# Mutating a minibinder against a bacterial DUF4440 domain-containing protein

Target sequence: MKNKILFFLLFWLLLGNAFAQKAKTDTAGTAAILQVLNKQVQAWNQGDITSFMAGYWNSPDLVFVSGTTSTKGWQPTLERYQKTYSSRAKMGTLKFSNLQVSALAKDSAIVLGNWALTRANDHPHGEFTLKFRKFKNGWQIVRDQTTQY

Starting minibinder sequence: DDEDDDEEERAELKRAIYRVAIIILRATPNRKILEELADFIFAIGEAGLESLRKNREKLLRFVKDNEEYLERNMSPESRRALRSALRVLRSFS

Predicted starting complex, target first:
């Protein structure tokens, strides 16, 4: 009885260690991506759109789509955000939810999630699909498809 | 106005396409399916109505071609959501 119980516990420990190593590897990449998104939320909620834009790939090849309108390039995307959210009241308080990070390769991932703004008179909300790539200086958003409900 | 109707239909069709694609993306661990559907989502971002109609057919064909895999690898809840989203998508002409 005791030897069989000990043997089963050792089997579970070995299996758990293998899963922990795999989850740790996936968790490290996932954690870095989630930190980019968390920094974006913090910057937005401080009214700092320029720091929010630091999560995006600073390149003329960045693609941002919201609704039916596509914007190409980091600088035009910044300007679109500044025009749309031209005051602290319009920016509101940003929250992301239902985040799902799916690795495509060691240096690329897809992120699905929901966004919401809390403002005095409304609660705009929707969902997004992001493509991330890992560059020398960290993970950055290279494609953003965002919708509003 | 015909232009307003076309823009409304374009928005509705895009949303219906997007809904099917997102349900599959959230439910499947398959990297090739994830990559293909993610690329598809990004491609339809600026699509006009006629392009969206073609992409509707492409997505319906993709689902049919992968039906066995999806049935085996999606939860019952995800399969129910997919069936509902497909009913809406199929209702477009």
């Amino acid at each position: 009885m005791k030897n069989k119980i000990l043997f089963f516990l050792l089997f579970w420990l070995l299996l758990g260690n293998a899963f922990a190593q795999k989850a740790k590897t996936d968790t490290a990449g996932t954690a870095a991506i989630l930190q980019v998104l968390n920094k974006q939320v913090q910057a937005w909620n401080q009214g700092d759109i320029t720091s929010f834009m630091a999560g995006y790939w600073n390149s003329p090849d960045l693609v941002f789509v919201s609704g039916t309108t596509s914007t190409k390039g980091w600088q035009p995307t910044l300007e679109r955000y500044q025009k749309t959210y031209s005051s602290r009241a319009k920016m509101g308080t940003l929250k992301f939810s239902n985040l799902q990070v799916s690795a495509l390769a060691k240096d690329s991932a897809i992120v699905l999630g929901n966004w919401a703004l809390t403002r005095a008179n409304d609660h705009p909300h929707g969902e997004f699909t992001l493509k991330f790539r890992k560059f020398k200086n960290g993970w950055q958003i290279v494609r953003d498809q965002t919708t509003q409900y | 106005d015909d232009e307003d109707d076309d823009e409304e239909e374009r928005a509705e069709l895009k949303r219906a396409i997007y809904r099917v694609a997102i349900i599959i993306l959230r439910a499947t661990p398959n990297r090739k399916i994830l990559e293909e559907l993610a690329d598809f989502i990004f491609a339809i971002g600026e699509a006009g109505l006629e392009s969206l109609r073609k992409n509707r057919e492409k997505l319906l064909r993709f689902v049919k071609d992968n039906e066995e895999y999806l049935e085996r690898n999606m939860s019952p809840e995800s399969r129910r959501a997919l069936r509902s989203a497909l009913r809406v998508l199929r209702s477009f002409s």

All structures and binding outcomes described here were predicted by computer, not measured.

## E35W, D39G and I41L

From what the model said, E35W, D39G and I41L likely diminished binding, so the starting design remained the parent sequence. In the binder's second helix, W35 rested against target L104, which glutamate had only grazed, and position 39 had no lasting contact in either form. L41 made a backbone hydrogen bond to target Q145 but lacked isoleucine's packing against T129 and Q145, while binder F42 lost target L130. The poorer packing may have outweighed the gains.

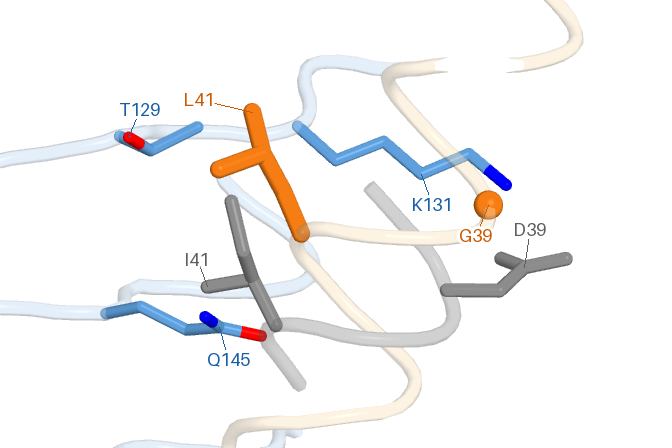
Binder mutations I41L and D39G with target T129, K131 and Q145, showing old side chains in gray, new ones in orange and target residues in blue. Throughout, dashed lines are the polar contacts of just the one model drawn; only those that persist from model to model count as bonds in the text.

## A11G and L25M

It seemed that A11G and L25M, both in the first helix, left predicted affinity higher, and this candidate became the parent sequence. G11 brushed target T68, while M25 kept leucine's packing on target L112 and its backbone hydrogen bond to Q100. The binder also shifted position, but such similar contacts did not explain the gain.

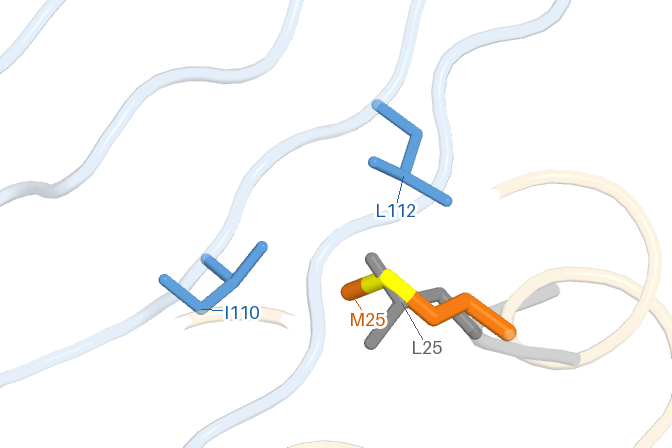
Binder mutation L25M with target I110 and L112.

## K14M and N66H

With K14M and N66H in place, modelled binding was stronger than for the parent sequence, and both were carried forward. Binder K14 had hydrogen-bonded to the backbone of target G67; the uncharged M14 instead lay against T68 in the same loop, perhaps favoring its methyl group. Position 66, in the third helix, stayed off the interface. The binder moved again, gaining a salt bridge from D39 to target K131 and losing the packing of R10 on target T68 and E46 on target S70.

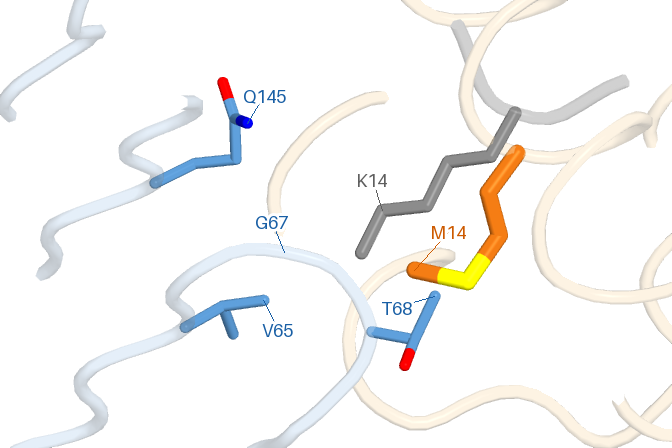
Binder mutation K14M with target V65, G67, T68 and Q145.

## Y18A, K54E and V88I

According to the model, Y18A, K54E and V88I likely had little effect on binding, and the parent sequence was kept. Removing the binder's Y18 ring ended its packing on target Q145 and T147, and the D39 salt bridge also disappeared. Positions 54 and 88 made no persistent contact. New packing of binder R10 on target T68, and of binder L34 on target S102 and I110, may have compensated.

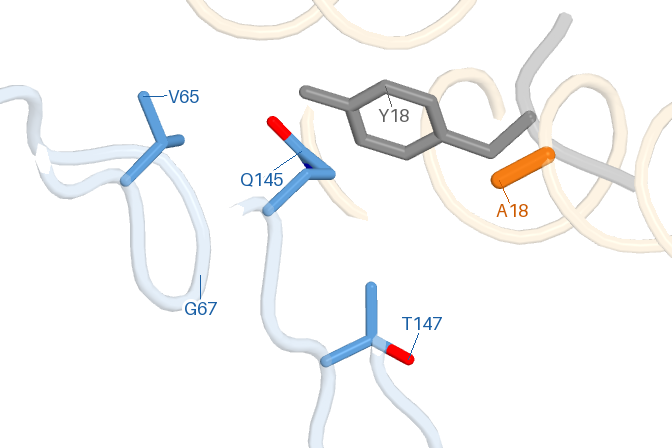
Binder mutation Y18A with target V65, G67, Q145 and T147.

## M14I, R26I and I41H

M14I, R26I and I41H appeared to leave predicted affinity far lower and were discarded. Binder I14 still met target T68, and H41 added a hydrogen bond to target T129. I26 packed on target Q100 and L112, but its hydrocarbon side chain could not replace arginine's hydrogen bond to the N98 backbone. Neighboring binder M25 lost its bond to target Q100 too, suggesting that this end of the first helix had loosened.

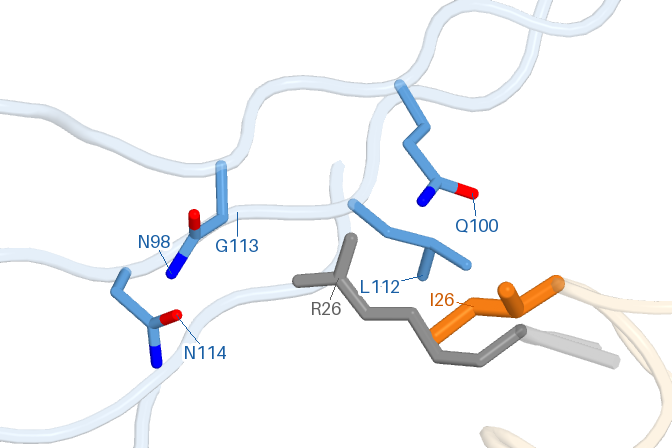
Binder mutation R26I with target N98, Q100, L112, G113 and N114.

## R26V, R31F and F42Y

With R26V, R31F and F42Y, expected binding was far weaker than for the parent sequence, which was retained. The model could not place this candidate reliably. In the parent, binder R26 had engaged target N98 and L112, binder R31 had leaned on target L104, and binder F42 had nestled among target T129–K131 and R143–Q145. With all of these changed, the effect of tyrosine's added hydroxyl could not be separated out.

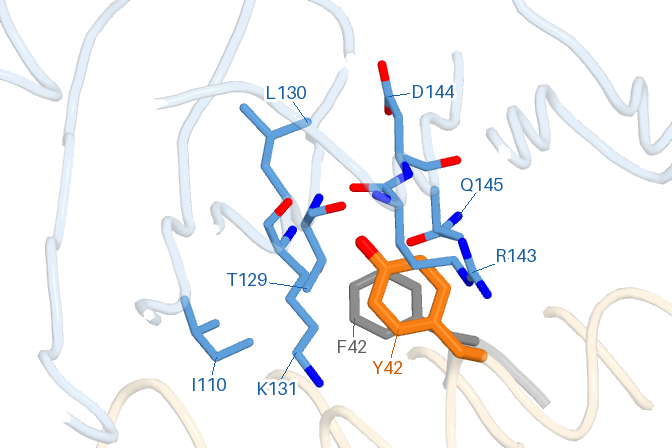
Binder mutation F42Y, laid onto the parent's pose, with target I110, T129–K131 and R143–Q145.

## Y18H and I44F

The model indicated that Y18H and I44F likely diminished binding, and neither was kept. The binder's smaller H18 ring held on to target Q145 but lost T147, while binder R10 gained contact with target T68. Since alanine at 18 had been tolerated in another combination, lost ring contact was an incomplete explanation. F44 did not engage the target, though its bulk might have disturbed the binder's own packing.

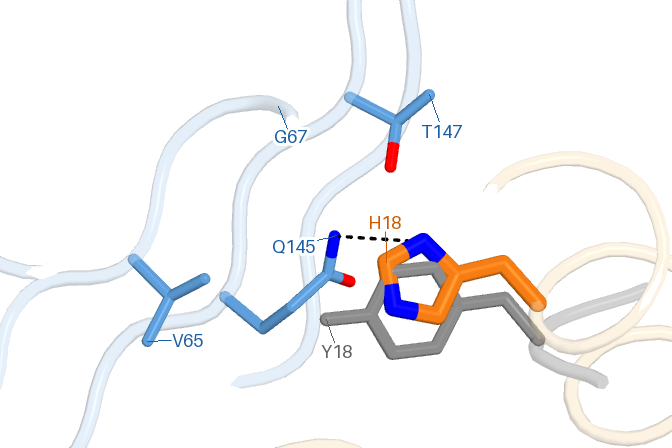
Binder mutation Y18H with target V65, G67, Q145 and T147.

## E35A and F42S

It seemed that E35A and F42S left computed affinity much lower, so the parent sequence stood. Binder A35 scarcely reached target L104, where glutamate had packed. Of the broad target patch covered by phenylalanine, S42 kept only R143. A small polar side chain probably left much of that surface unfilled.

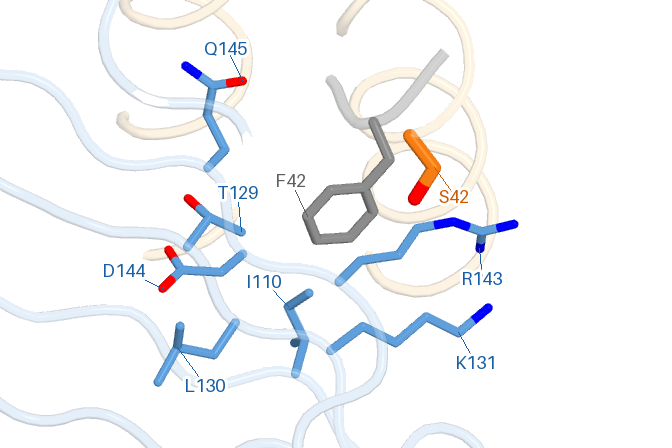
Binder mutation F42S with target I110, T129–K131 and R143–Q145.

## R31Q and E35K

With R31Q and E35K in place, predicted binding was about the same as for the parent sequence, and they were not adopted. Binder R31 had packed on target L104 near the like-charged target K22; neutral Q31 instead hydrogen-bonded to the target's A103 backbone. Binder K35 met L104 as glutamate had, suggesting that this contact depended more on the side chain's carbon stem than on its charge.

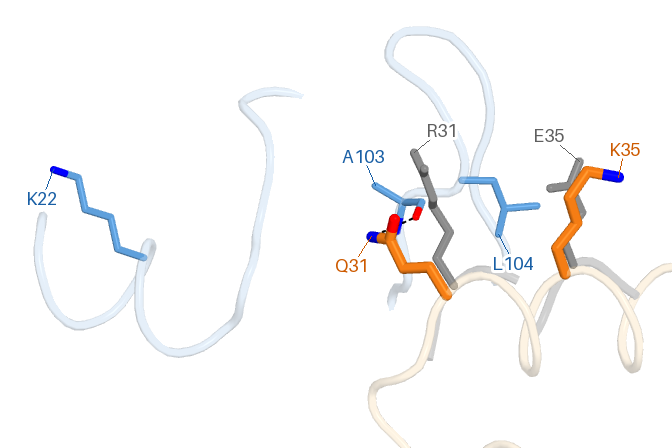
Binder mutations R31Q and E35K with target K22, A103 and L104.

## R10D, E35R and F42R

By the model's account, R10D, E35R and F42R likely diminished binding greatly, and the candidate was set aside. The binder's short D10 lost arginine's hydrogen bond to the target T68 backbone, and R35 only skimmed target L104. R42 packed on target R143 and made a backbone hydrogen bond to it, but gave up the rest of the patch and brought positive charge near K131. Repulsion plausibly compounded the lost packing.

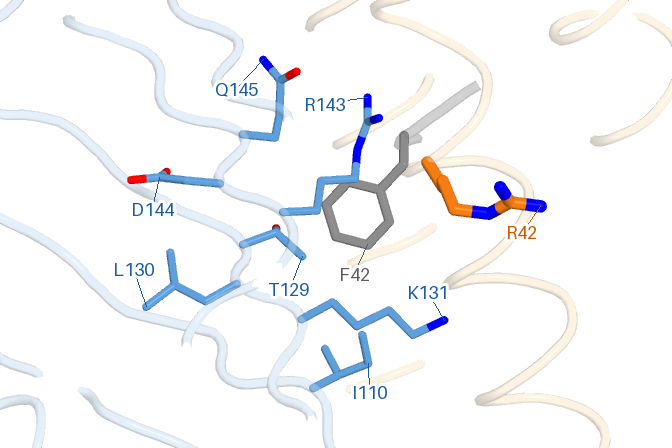
Binder mutation F42R with target I110, T129–K131 and R143–Q145.

## E7R and M25L

E7R and M25L appeared to leave predicted affinity far lower and were not carried forward. Binder position 7 lost only a faint contact with target T68. L25 still packed on target L112 but lacked the backbone hydrogen bond to Q100. Leucine had supported that bond in the starting design, so its loss probably depended on the surrounding sequence, and the size of the drop remained unexplained.

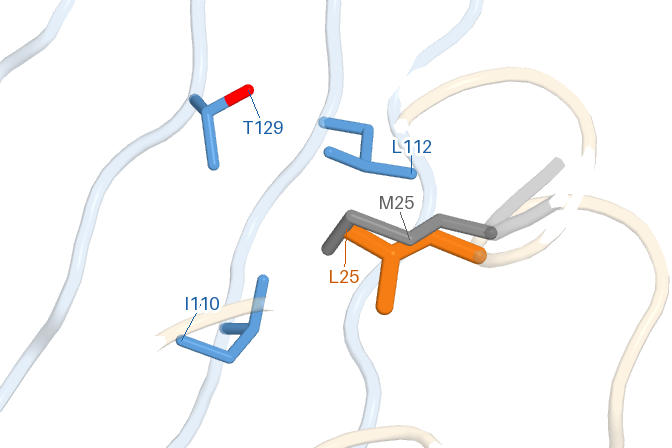
Binder mutation M25L with target I110, L112 and T129.

## R26F and E46K

With R26F and E46K, modelled binding was far weaker than for the parent sequence, which stayed. No dependable complex emerged. Phenylalanine could not donate binder R26's hydrogen bond to target N98, and E46K reversed the charge of a binder residue that had rested on target V63. Either could have been responsible.

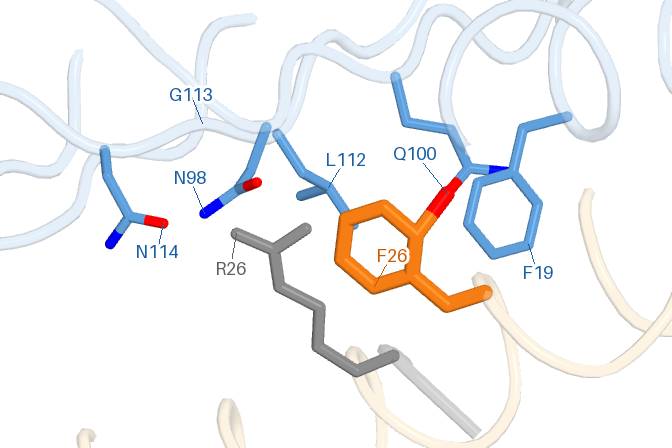
Binder mutation R26F with target F19, N98, Q100, L112, G113 and N114.

## R26N and I41F

From what the model said, R26N and I41F likely weakened binding severely, and both were dropped. The binder's placement was uncertain. Asparagine can donate hydrogen bonds but may have been too short to reach target N98 as arginine had. Phenylalanine may also have crowded target Q145, against which binder I41 had sat.

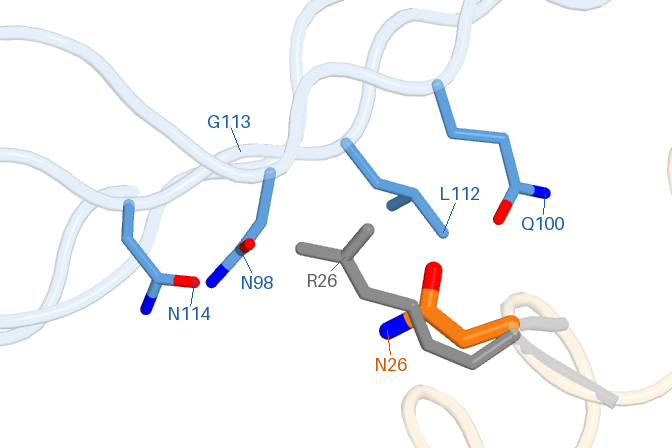
Binder mutation R26N, laid onto the parent's pose, with target N98, Q100, L112, G113 and N114.

## R19K, E35R and F42V

It seemed that R19K, E35R and F42V left expected affinity much lower, and the parent sequence was unchanged. Binder K19 lost arginine's light touch on target E127, and R35 merely brushed target L104 and A105. V42, like serine before it, packed only on target R143, suggesting that hydrophobicity without the ring's size was insufficient.

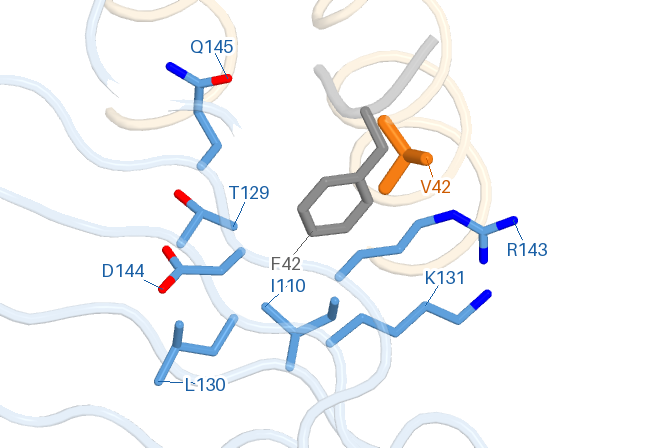
Binder mutation F42V with target I110, T129–K131 and R143–Q145.

## F42H and E46Q

With F42H and E46Q in place, predicted binding was far weaker than for the parent sequence, so neither was retained. Binder H42 packed on target T129 and R143 and hydrogen-bonded to the T129 backbone, but covered less than phenylalanine. Binder Q46 left target V63 to pack on and hydrogen-bond with S70. The new polar bonds apparently did not repay the lost packing.

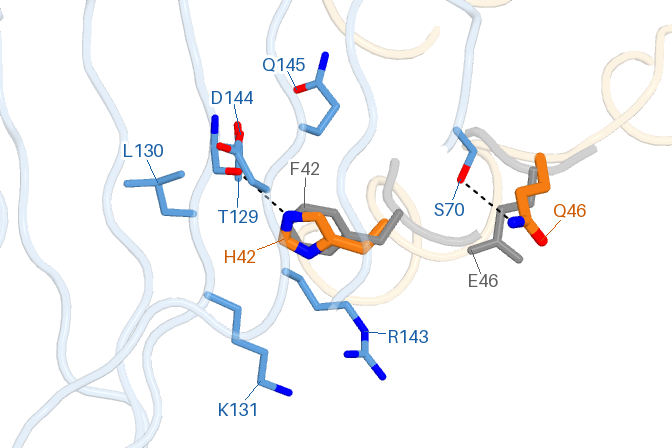
Binder mutations F42H and E46Q with target S70, T129–K131 and R143–Q145.

## I22V, L34I and N55K

The model suggested that I22V, L34I and N55K likely enhanced binding, and this candidate became the parent sequence. Binder L34 had only skimmed target Q100 and S102, whereas the β-branched I34 settled against S102 and I110. V22 remained marginal and K55 lay off the interface. Binder Y18 gained packing on target E127 and a hydrogen bond to T129, which binder I41 now also met. This closer fit to the target's strands may have outweighed the loss of the D39 salt bridge.

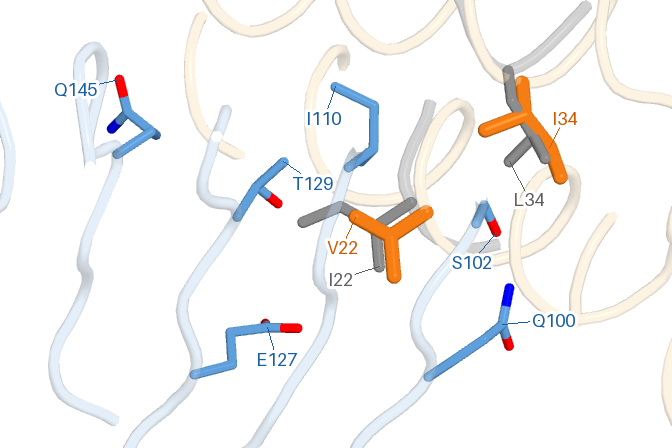
Binder mutations L34I and I22V with target Q100, S102, I110, E127, T129 and Q145.

## M25K, R26N and F42K

M25K, R26N and F42K appeared to leave computed affinity far lower and were rejected. The model found no convincing arrangement for the pair of proteins. Binder K25 introduced charge where methionine had met target L112, N26 shortened the side chain that had reached target N98, and K42 replaced the ring beside target K131 and R143 with a like charge. Each could have contributed.

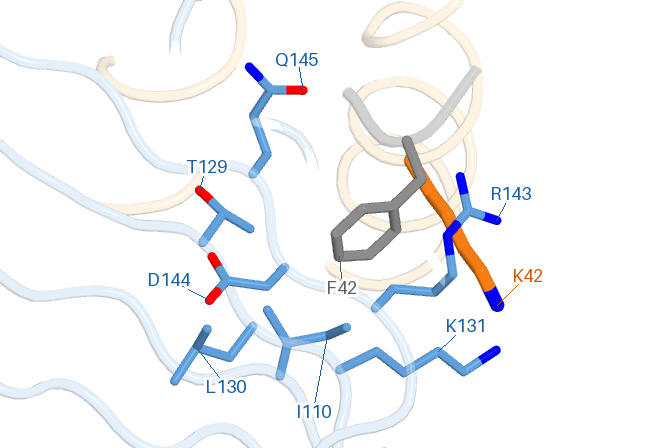
Binder mutation F42K, laid onto the parent's pose, with target I110, T129–K131 and R143–Q145.

## The resulting design and what the target favored

The best design carried A11G, K14M, I22V, L25M, L34I, N55K and N66H. Its predicted binding was far better than that of the starting design, and its interface was modelled with confidence.

Final sequence: DDEDDDEEERGELMRAIYRVAVIIMRATPNRKIIEELADFIFAIGEAGLESLRKKREKLLRFVKDHEEYLERNMSPESRRALRSALRVLRSFS

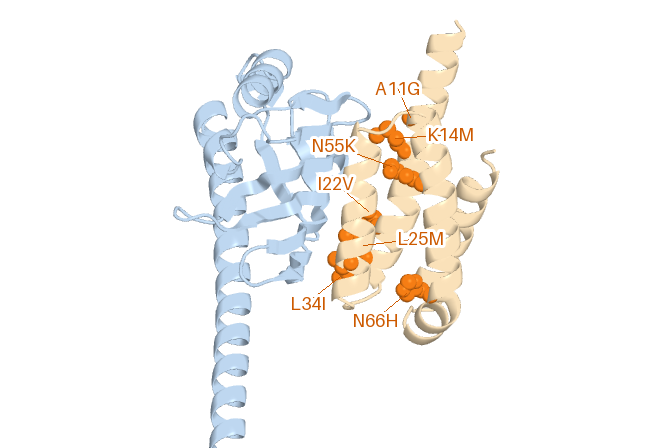
The final complex, with the target in pale blue, the binder in pale orange and side chains differing from the start as orange spheres.

The predictions most consistently favored two binder residues: phenylalanine at 42, covering target I110, T129–K131 and R143 and Q145, and arginine at 26, packing on target L112 while reaching the N98 backbone. Every candidate replacing either fared far worse, although other mutations were always present.

Around these, the predictions favored nonpolar binder side chains: M14 against target T68, M25 against L112, I34 and A38 against I110, and I41 against T129 and Q145. The final binder also made salt bridges from R19 to target E127 and from E46 to target R143. Binder positions 18, 31 and 35 tolerated some substitutions, and the salt bridge to target K131 appeared dispensable.

The changes to avoid, on these predictions, were a smaller, more polar or positively charged residue at binder position 42, loss of the long hydrogen-bond donor at 26, and replacement of isoleucine at 41.